# Mutating a minibinder against a Brochothrix sigma-70 region 4 protein

The target is an RNA polymerase sigma-70 region 4 domain-containing protein from Brochothrix.

Target sequence: MVTLKRWLKLYNNLLDDIDILIVEIECKTNEFERWLDGGDLARSQTYLTSLERQAELKGAINDMTEELEKMQAQRDKVVSLINNFKGLDNRILEMRYIQELSLSEIAVATGYSYQHIKNRHSELMRRIEYKYNV

Starting binder: SEEREEIANRIKRRIKLAGEALADELFKLEKLKKKSSGDDEGKEKIKEEQEEIDALQERLKRLYKLLVVAQQ

Modelled complex:
């Protein structure tokens, strides 16, 4: 149980962090473009400030984009791990981690009891952690 | 945008799932407190369960903040 909670916590945090970073990059990119618009050059007293802000934003966007690529690569490894499983195991992992369905929803969709799906999922997480030291 | 809407929909689903998990952990905490003998093992189990509850509450706070931003 501790092992299952740890694996799920790491993956959930990864998915959240990916979406947080996507939104932050978009916000920073929009801000960067606002400093590029010509209105600021018409106010000469803000010119140096505009250039300094552009450099800061460009640096932040580049750093966040590199981090996003790392996080997406980690998620892609989890997705490819799911492809190594067959039958019900593959269906459980795809529904849970790609479609983000609850175990109750998976039980309904597969026709198995909630307890059966819960037990099977717990066993899968233990196998994944053992094999990949996750 | 379509990407922002997809993110918002994923966040809403995660909020639902985390809320259901929080309810489950709160029920477990109640059961642990009723069964506790007050010894160090019982106190440690209660502490560990409270830490899981705190983590879920913190995740929910982060998800709600992200949802607000994603919907702008």
């Amino acid at each position: 149980m501790v092992t299952l909670k740890r694996w799920l916590k790491l993956y959930n945090n990864l998915l959240d962090d990916i979406d947080i970073l996507i939104v932050e990059i978009e916000c920073k990119t929009n801000e960067f473009e606002r400093w590029l618009d010509g209105g600021d050059l018409a106010r000469s007293q803000t010119y140096l400030t505009s250039l300094e802000r552009q450099a800061e934003l460009k640096g932040a966007i580049n750093d966040m984009t590199e981090e996003l690529e790392k996080m997406q690569a980690q998620r892609d490894k989890v997705v490819s791990l799911i492809n190594n499983f067959k039958g019900l195991d593959n269906r459980i992992l795809e529904m849970r981690y790609i479609q983000e369905l609850s175990l109750s929803e998976i039980a309904v969709a597969t026709g198995y009891s909630y307890q059966h799906i819960k037990n099977r999922h717990s066993e899968l997480m233990r196998r994944i952690e053992y094999k990949y030291n996750v | 945008s379509e990407e922002r809407e997809e993110i918002a929909n994923r966040i809403k689903r995660r909020i639902k799932l985390a809320g259901e998990a929080l309810a489950d952990e709160l029920f477990k905490l109640e059961k642990l407190k009723k069964k506790s003998s007050g010894d160090d093992e019982g106190k440690e189990k209660i502490k560990e369960e409270q830490e899981e509850i705190d983590a879920l509450q913190e995740r929910l706070k982060r998800l709600y903040k992200l949802l607000v931003v994603a919907q702008q």

All structures and binding changes here are computed predictions, not measurements.

## R62V

Binder R62, on helix 2, forms a salt bridge with target D17. Essentially no effect on affinity is expected from valine, and the starting design remains the incumbent, the best so far and the parent of the next mutant.

V62 gives up the bridge and only grazes target I20, so this charge pair appears dispensable.

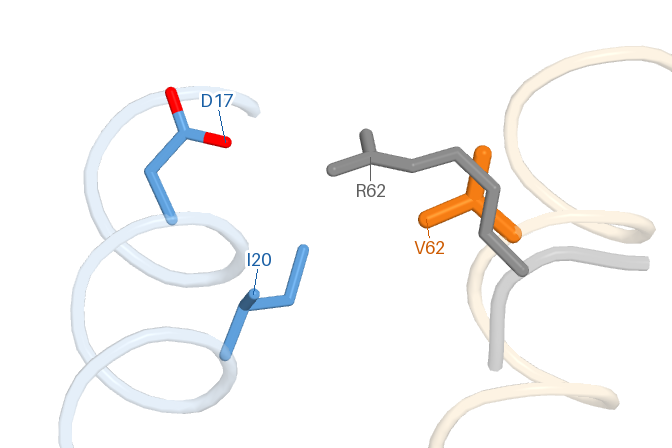
R62V beside target D17 and I20, with the old side chain gray, the new one orange and target residues blue. Each close-up shows one of several predicted models, with close polar atoms joined by dashes; a bond that most other predictions lack is treated as absent in the text.

## L66F

Binder L66, one turn further along, lies against target D19 and I20. Predicted affinity following L66F turns out higher, and this mutant becomes the incumbent.

F66 keeps both contacts and adds target V23. The larger ring probably covers more of the target helix's nonpolar surface.

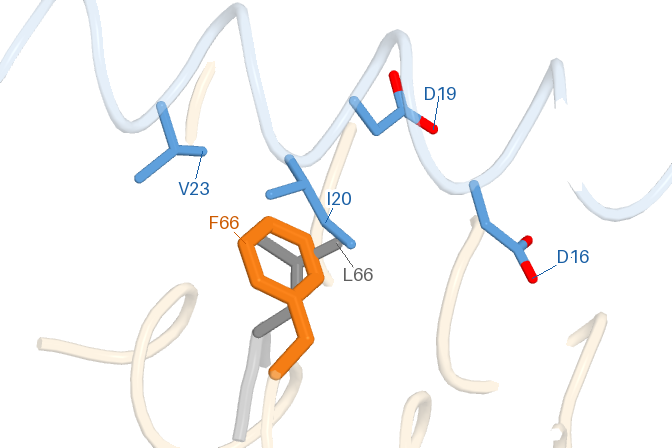
L66F with target D16, D19, I20 and V23.

## E52V/R59M/F66A

On helix 2, binder E52 pairs with target K9, R59 rests on target N12 and bridges to D16, and F66 covers target D19, I20 and V23. With these mutations, the binder likely ranks far below the incumbent in predicted affinity.

Both salt bridges vanish. V52 makes only glancing contacts, M59 lies against target L8 and N12, and A66 reaches only target I20. Lost charge pairing and lost bulk may both contribute.

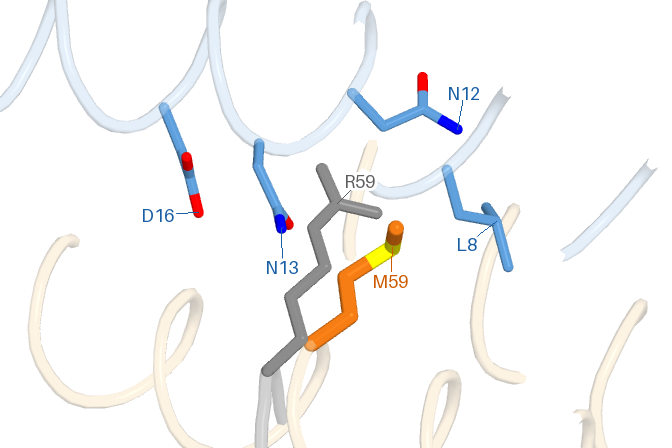
R59M with target L8, N12, N13 and D16.

## R13Y/K16R/R59Q

On helix 1, binder R13 hydrogen-bonds to the target's E100 backbone and pairs with its E105, which binder K16 brushes. Binder R59 bridges to target D16. The predicted effect on affinity is strongly detrimental.

The mutant cannot be placed reliably on the target. Removing two arginines that face acidic residues is a plausible cause.

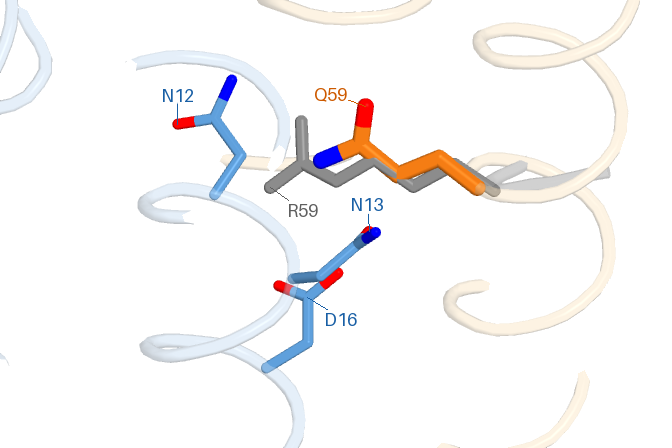
R59Q laid onto the earlier design's pose, with target N12, N13 and D16.

## R59Y

Here binder R59, which contacts target N12 and D16, changes alone. Computed affinity turns out much lower.

Y59 touches target D16 and hydrogen-bonds to it, but the salt bridge is gone, as is binder R14's hydrogen bond to the target's L15 backbone. A neutral donor seems a poor substitute for arginine beside this carboxylate.

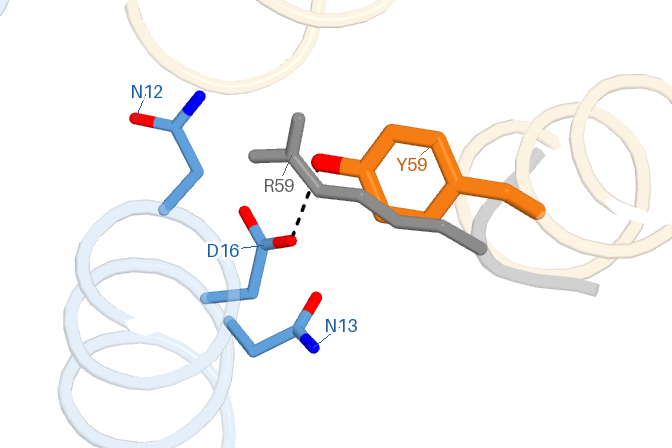
R59Y with target N12, N13 and D16.

## R10Q/E52V/R59K

Binder R10, E52 and R59 form salt bridges with target D19, K9 and D16, respectively. With all three replaced, the binder is predicted to rank far below the incumbent.

No trustworthy binding geometry emerges. Keeping a positive charge at position 59 is not enough here, though lysine cannot be judged separately from the two lost charges.

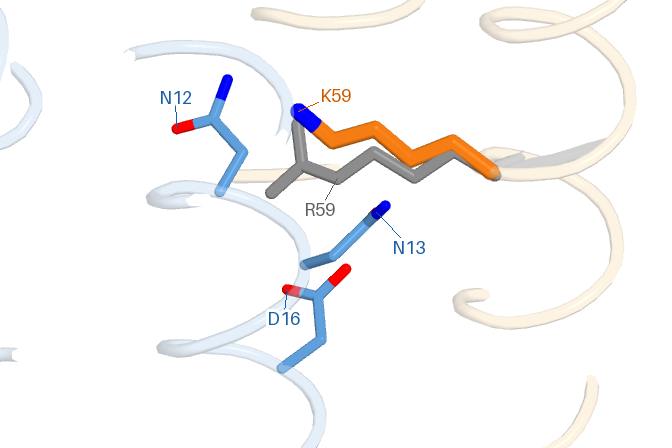
R59K superposed on the earlier design's pose, with target N12, N13 and D16.

## A21D/D24L/A55D

Binder A21 and D24, on helix 1, have no consistent target partner, while A55, on helix 2, just reaches target K9. The expected effect on affinity is beneficial, and all three mutations carry forward.

D21 forms a salt bridge with target R96, D55 settles against target K9 and pairs with it, and L24 skims target Y114. Placing carboxylates beside basic residues plausibly explains the gain, although no mutation is tested alone.

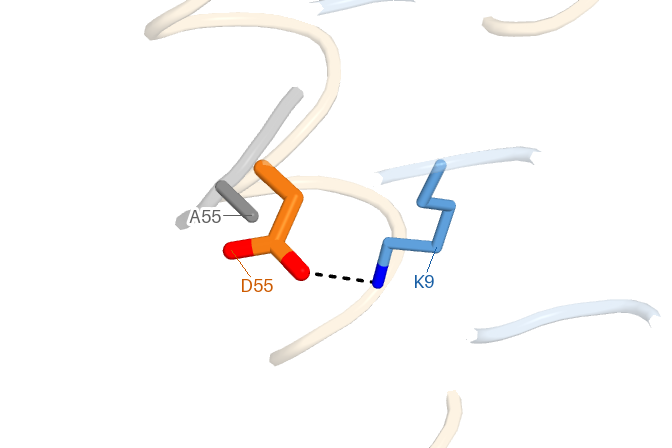
A55D with target K9.

## L17E/R59Y/R62K

Binder L17 sits against target E100 and S102, while binder R59 and R62 pair with target D16 and D17. Modelled affinity following these mutations turns out far lower.

The pose is too uncertain to read contacts from. R59Y is already costly by itself, and E17 may add repulsion from target E100.

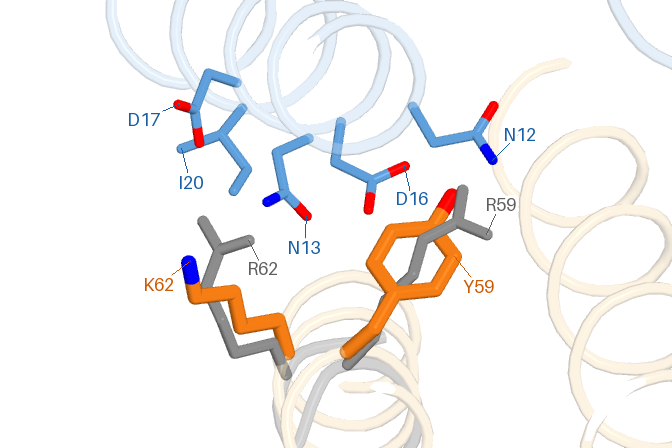
R59Y and R62K laid onto the earlier design's pose, with target N12, N13, D16, D17 and I20.

## D21E/F66L

Binder D21 pairs with target R96, and binder F66 spans target D19, I20 and V23. With D21E/F66L, the binder is expected to rank below the incumbent.

E21 keeps the charge but loses the bridge, suggesting that length matters. L66 no longer reaches target V23, undoing the earlier gain in coverage, and binder L17 loses contact with target E100.

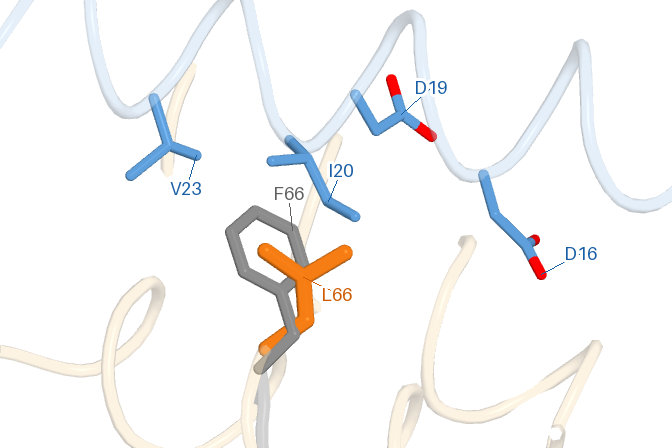
F66L with target D16, D19, I20 and V23.

## R4E/R59E

Binder R4 lies across target V23 and E26, pairing with the latter, and binder R59 pairs with target D16. The computed effect of reversing both charges is severely detrimental.

No dependable pose is found. Each glutamate would face a target carboxylate, so repulsion is the likely reason.

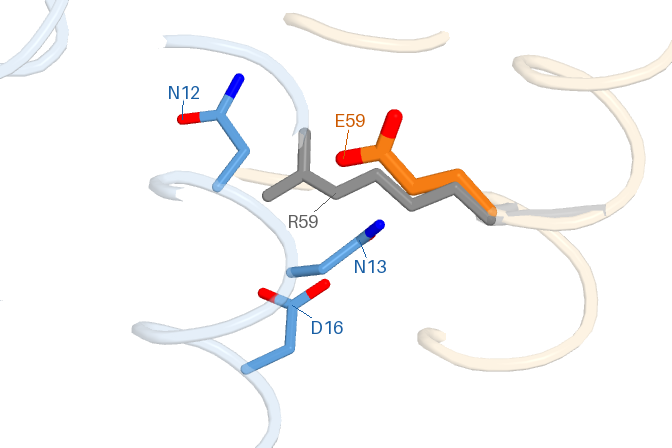
R59E superposed on the earlier design's pose, with target N12, N13 and D16.

## R10H/R59H/V69Y

Binder R10 and R59 bridge to target D19 and D16, while binder V69 lightly touches target V23. Predicted affinity following the three mutations turns out much lower.

The binder's placement is uncertain. Histidine is shorter than arginine and mostly neutral, so it probably sustains neither bridge. The tyrosine's contribution is unknown.

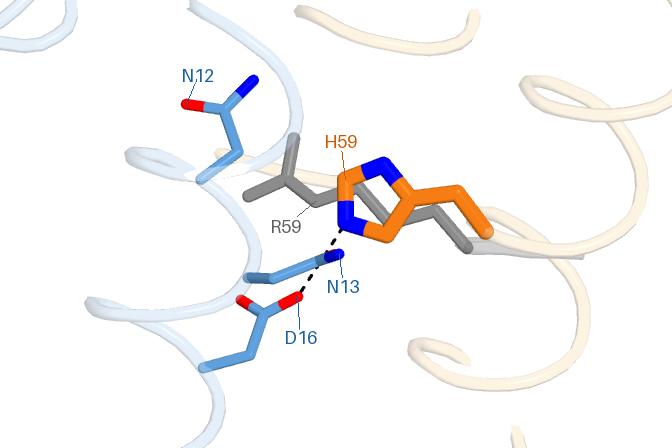
R59H with target N12, N13 and D16.

## R4L/L17Y

Binder R4 contacts target V23 and bridges to E26, and binder L17 rests on target E100 and S102. With R4L/L17Y, the binder likely ranks below the incumbent in computed affinity.

L4 preserves the packing without the bridge. Y17 exchanges contact with target E100 for a hydrogen bond to target E105. Binder D21 also loses its salt bridge and binder R14 its backbone hydrogen bond, perhaps because the bulky ring disturbs its neighbors.

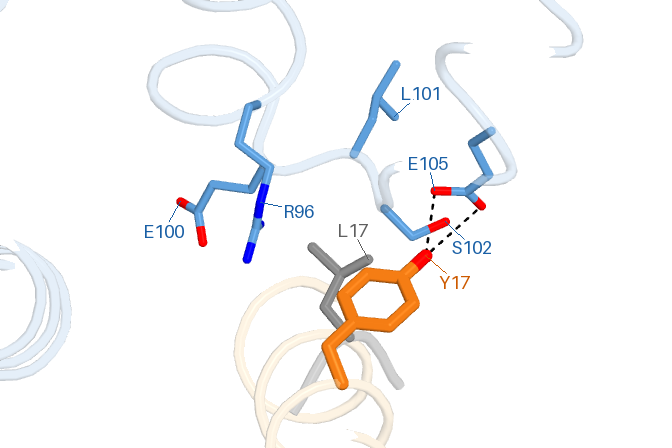
L17Y with target R96, E100, L101, S102 and E105.

## E3L/I7T/R13M

Binder E3 grazes target I22, I7 nestles among target D19, I22 and V23, and R13 holds target E100 and E105. The expected effect on affinity is strongly detrimental.

The binder shifts position. L3 meets target C27, T7 retains only target V23, and M13 has no lasting partner. Binder F66 also slips off target D19 and V23, suggesting that I7, R13 or both help hold the binder in register.

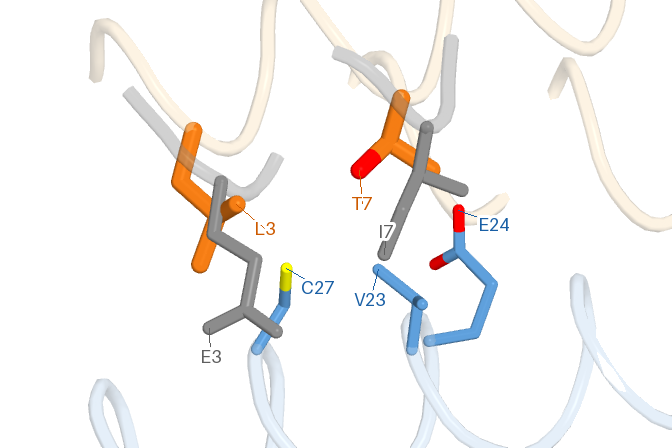
I7T and E3L with target V23, E24 and C27, the old binder laid onto the new pose.

## I7R/D55Y/R62H

Binder I7 contacts target D19, I22 and V23, while binder D55 and R62 pair with target K9 and D17. Modelled affinity turns out far lower after these mutations.

R7 gains a bridge to target E26, but binder R4 loses its hold on target V23 and E26, as though the arginines compete. Y55 still touches target K9 and hydrogen-bonds to target N13, and H62 leans on target I20, but neither keeps its salt bridge.

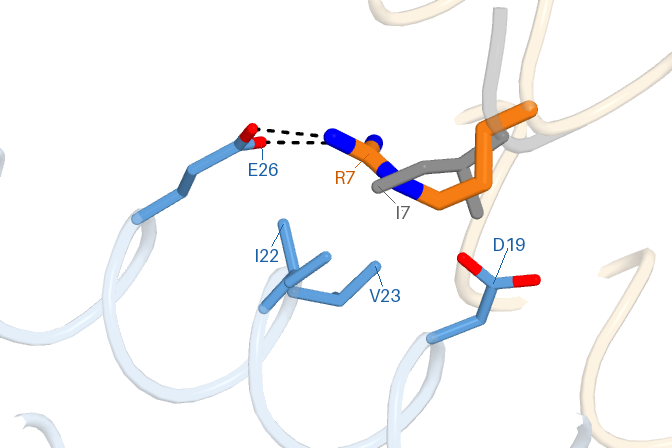
I7R with target D19, I22, V23 and E26.

## R4H/L24T

Binder R4 lies on target V23 and pairs with E26, and binder L24 brushes target Y114. With R4H/L24T, the binder is predicted to rank below the incumbent.

H4 keeps the packing but offers target E26 a hydrogen bond in place of a salt bridge, while T24 makes no consistent contact. The lost charge is a plausible cause, though position 24 may contribute.

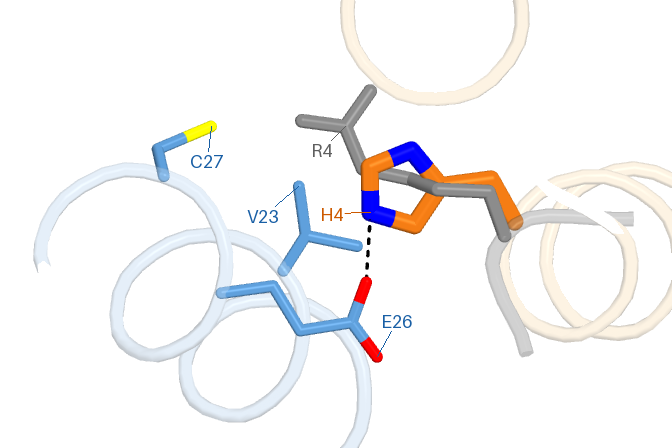
R4H with target V23, E26 and C27.

## E3M/E52D

Binder E3 only skims target I22, while binder E52 now rests on target K5 and pairs with both K5 and K9. The predicted effect on affinity is beneficial, and this mutant becomes the incumbent.

M3 lies against target I22 and E26, D52 keeps both bridges, and binder L63 gains contact with target D16. Methionine may help by adding nonpolar contact and removing an acid near target E26, and the shorter aspartate may let helix 2 sit closer.

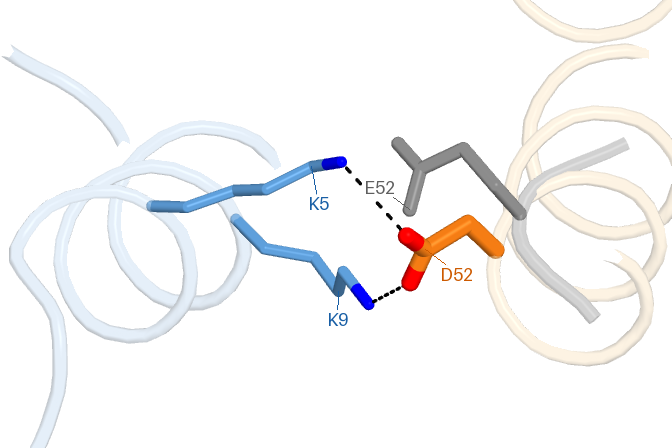
E52D with target K5 and K9.

## R10K/D52N

Binder R10 pairs with target D19, and binder D52 with target K5 and K9. Computed affinity following R10K/D52N turns out much lower.

K10 retains its bridge, but N52 loses both of its own and merely grazes target K5. Binder L63 also leaves target D16. Since asparagine is nearly the shape of aspartate, lost charge is the likeliest explanation, although R10K may share the cost.

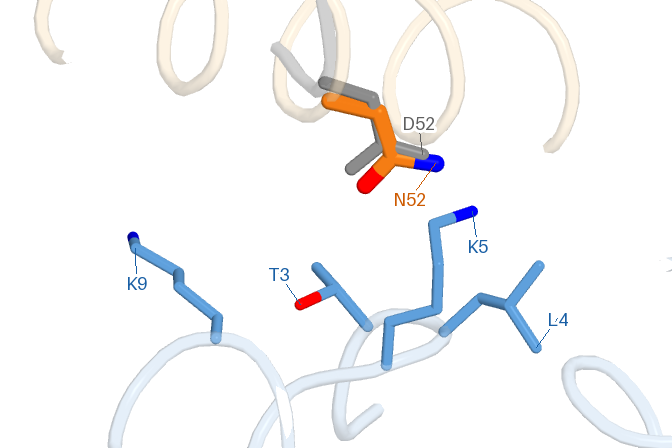
D52N with target T3, L4, K5 and K9.

## The final design and what the target wants

The best design carries E3M/A21D/D24L/E52D/A55D/L66F and is predicted to bind far better than the start, with a confidently modelled interface.

Final binder: SEMREEIANRIKRRIKLAGEDLALELFKLEKLKKKSSGDDEGKEKIKEEQEDIDDLQERLKRLYKFLVVAQQ

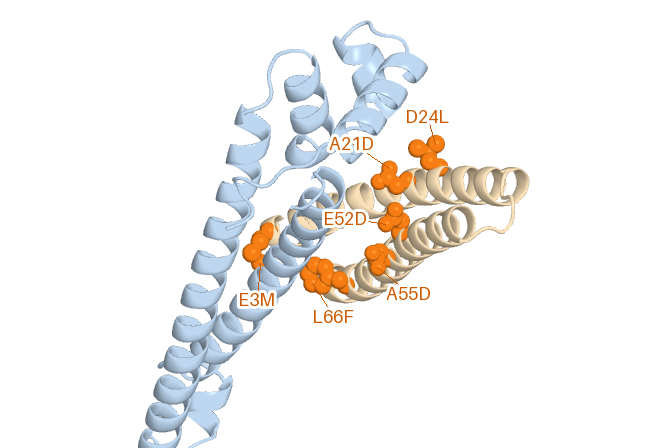
The whole final complex, with the target pale blue, the binder pale orange and side chains that differ from the start as orange spheres.

The predictions favor arginines at binder positions 4, 10, 13, 14 and 59, facing the target's acidic D16, D19, E26, E100 and E105. The evidence is strongest for binder R59: every mutant replacing it fares far worse, although only R59Y isolates the position. Binder R14 is supported by its contacts alone, and R62 tolerates valine.

Opposite the target's basic K5, K9 and R96, the predictions favor aspartates at binder positions 52, 55 and 21. Over target I20, I22 and V23, they favor sizeable nonpolar side chains, namely binder M3, I7 and F66, with the phenylalanine's benefit seen in isolation. Leucine remains the preferred choice at binder position 17.

The predictions disfavor mutants that neutralize or reverse the main charge pairs, shrink position 66 or put polar residues at position 7. A new hydrogen bond should not be assumed to repay a lost salt bridge.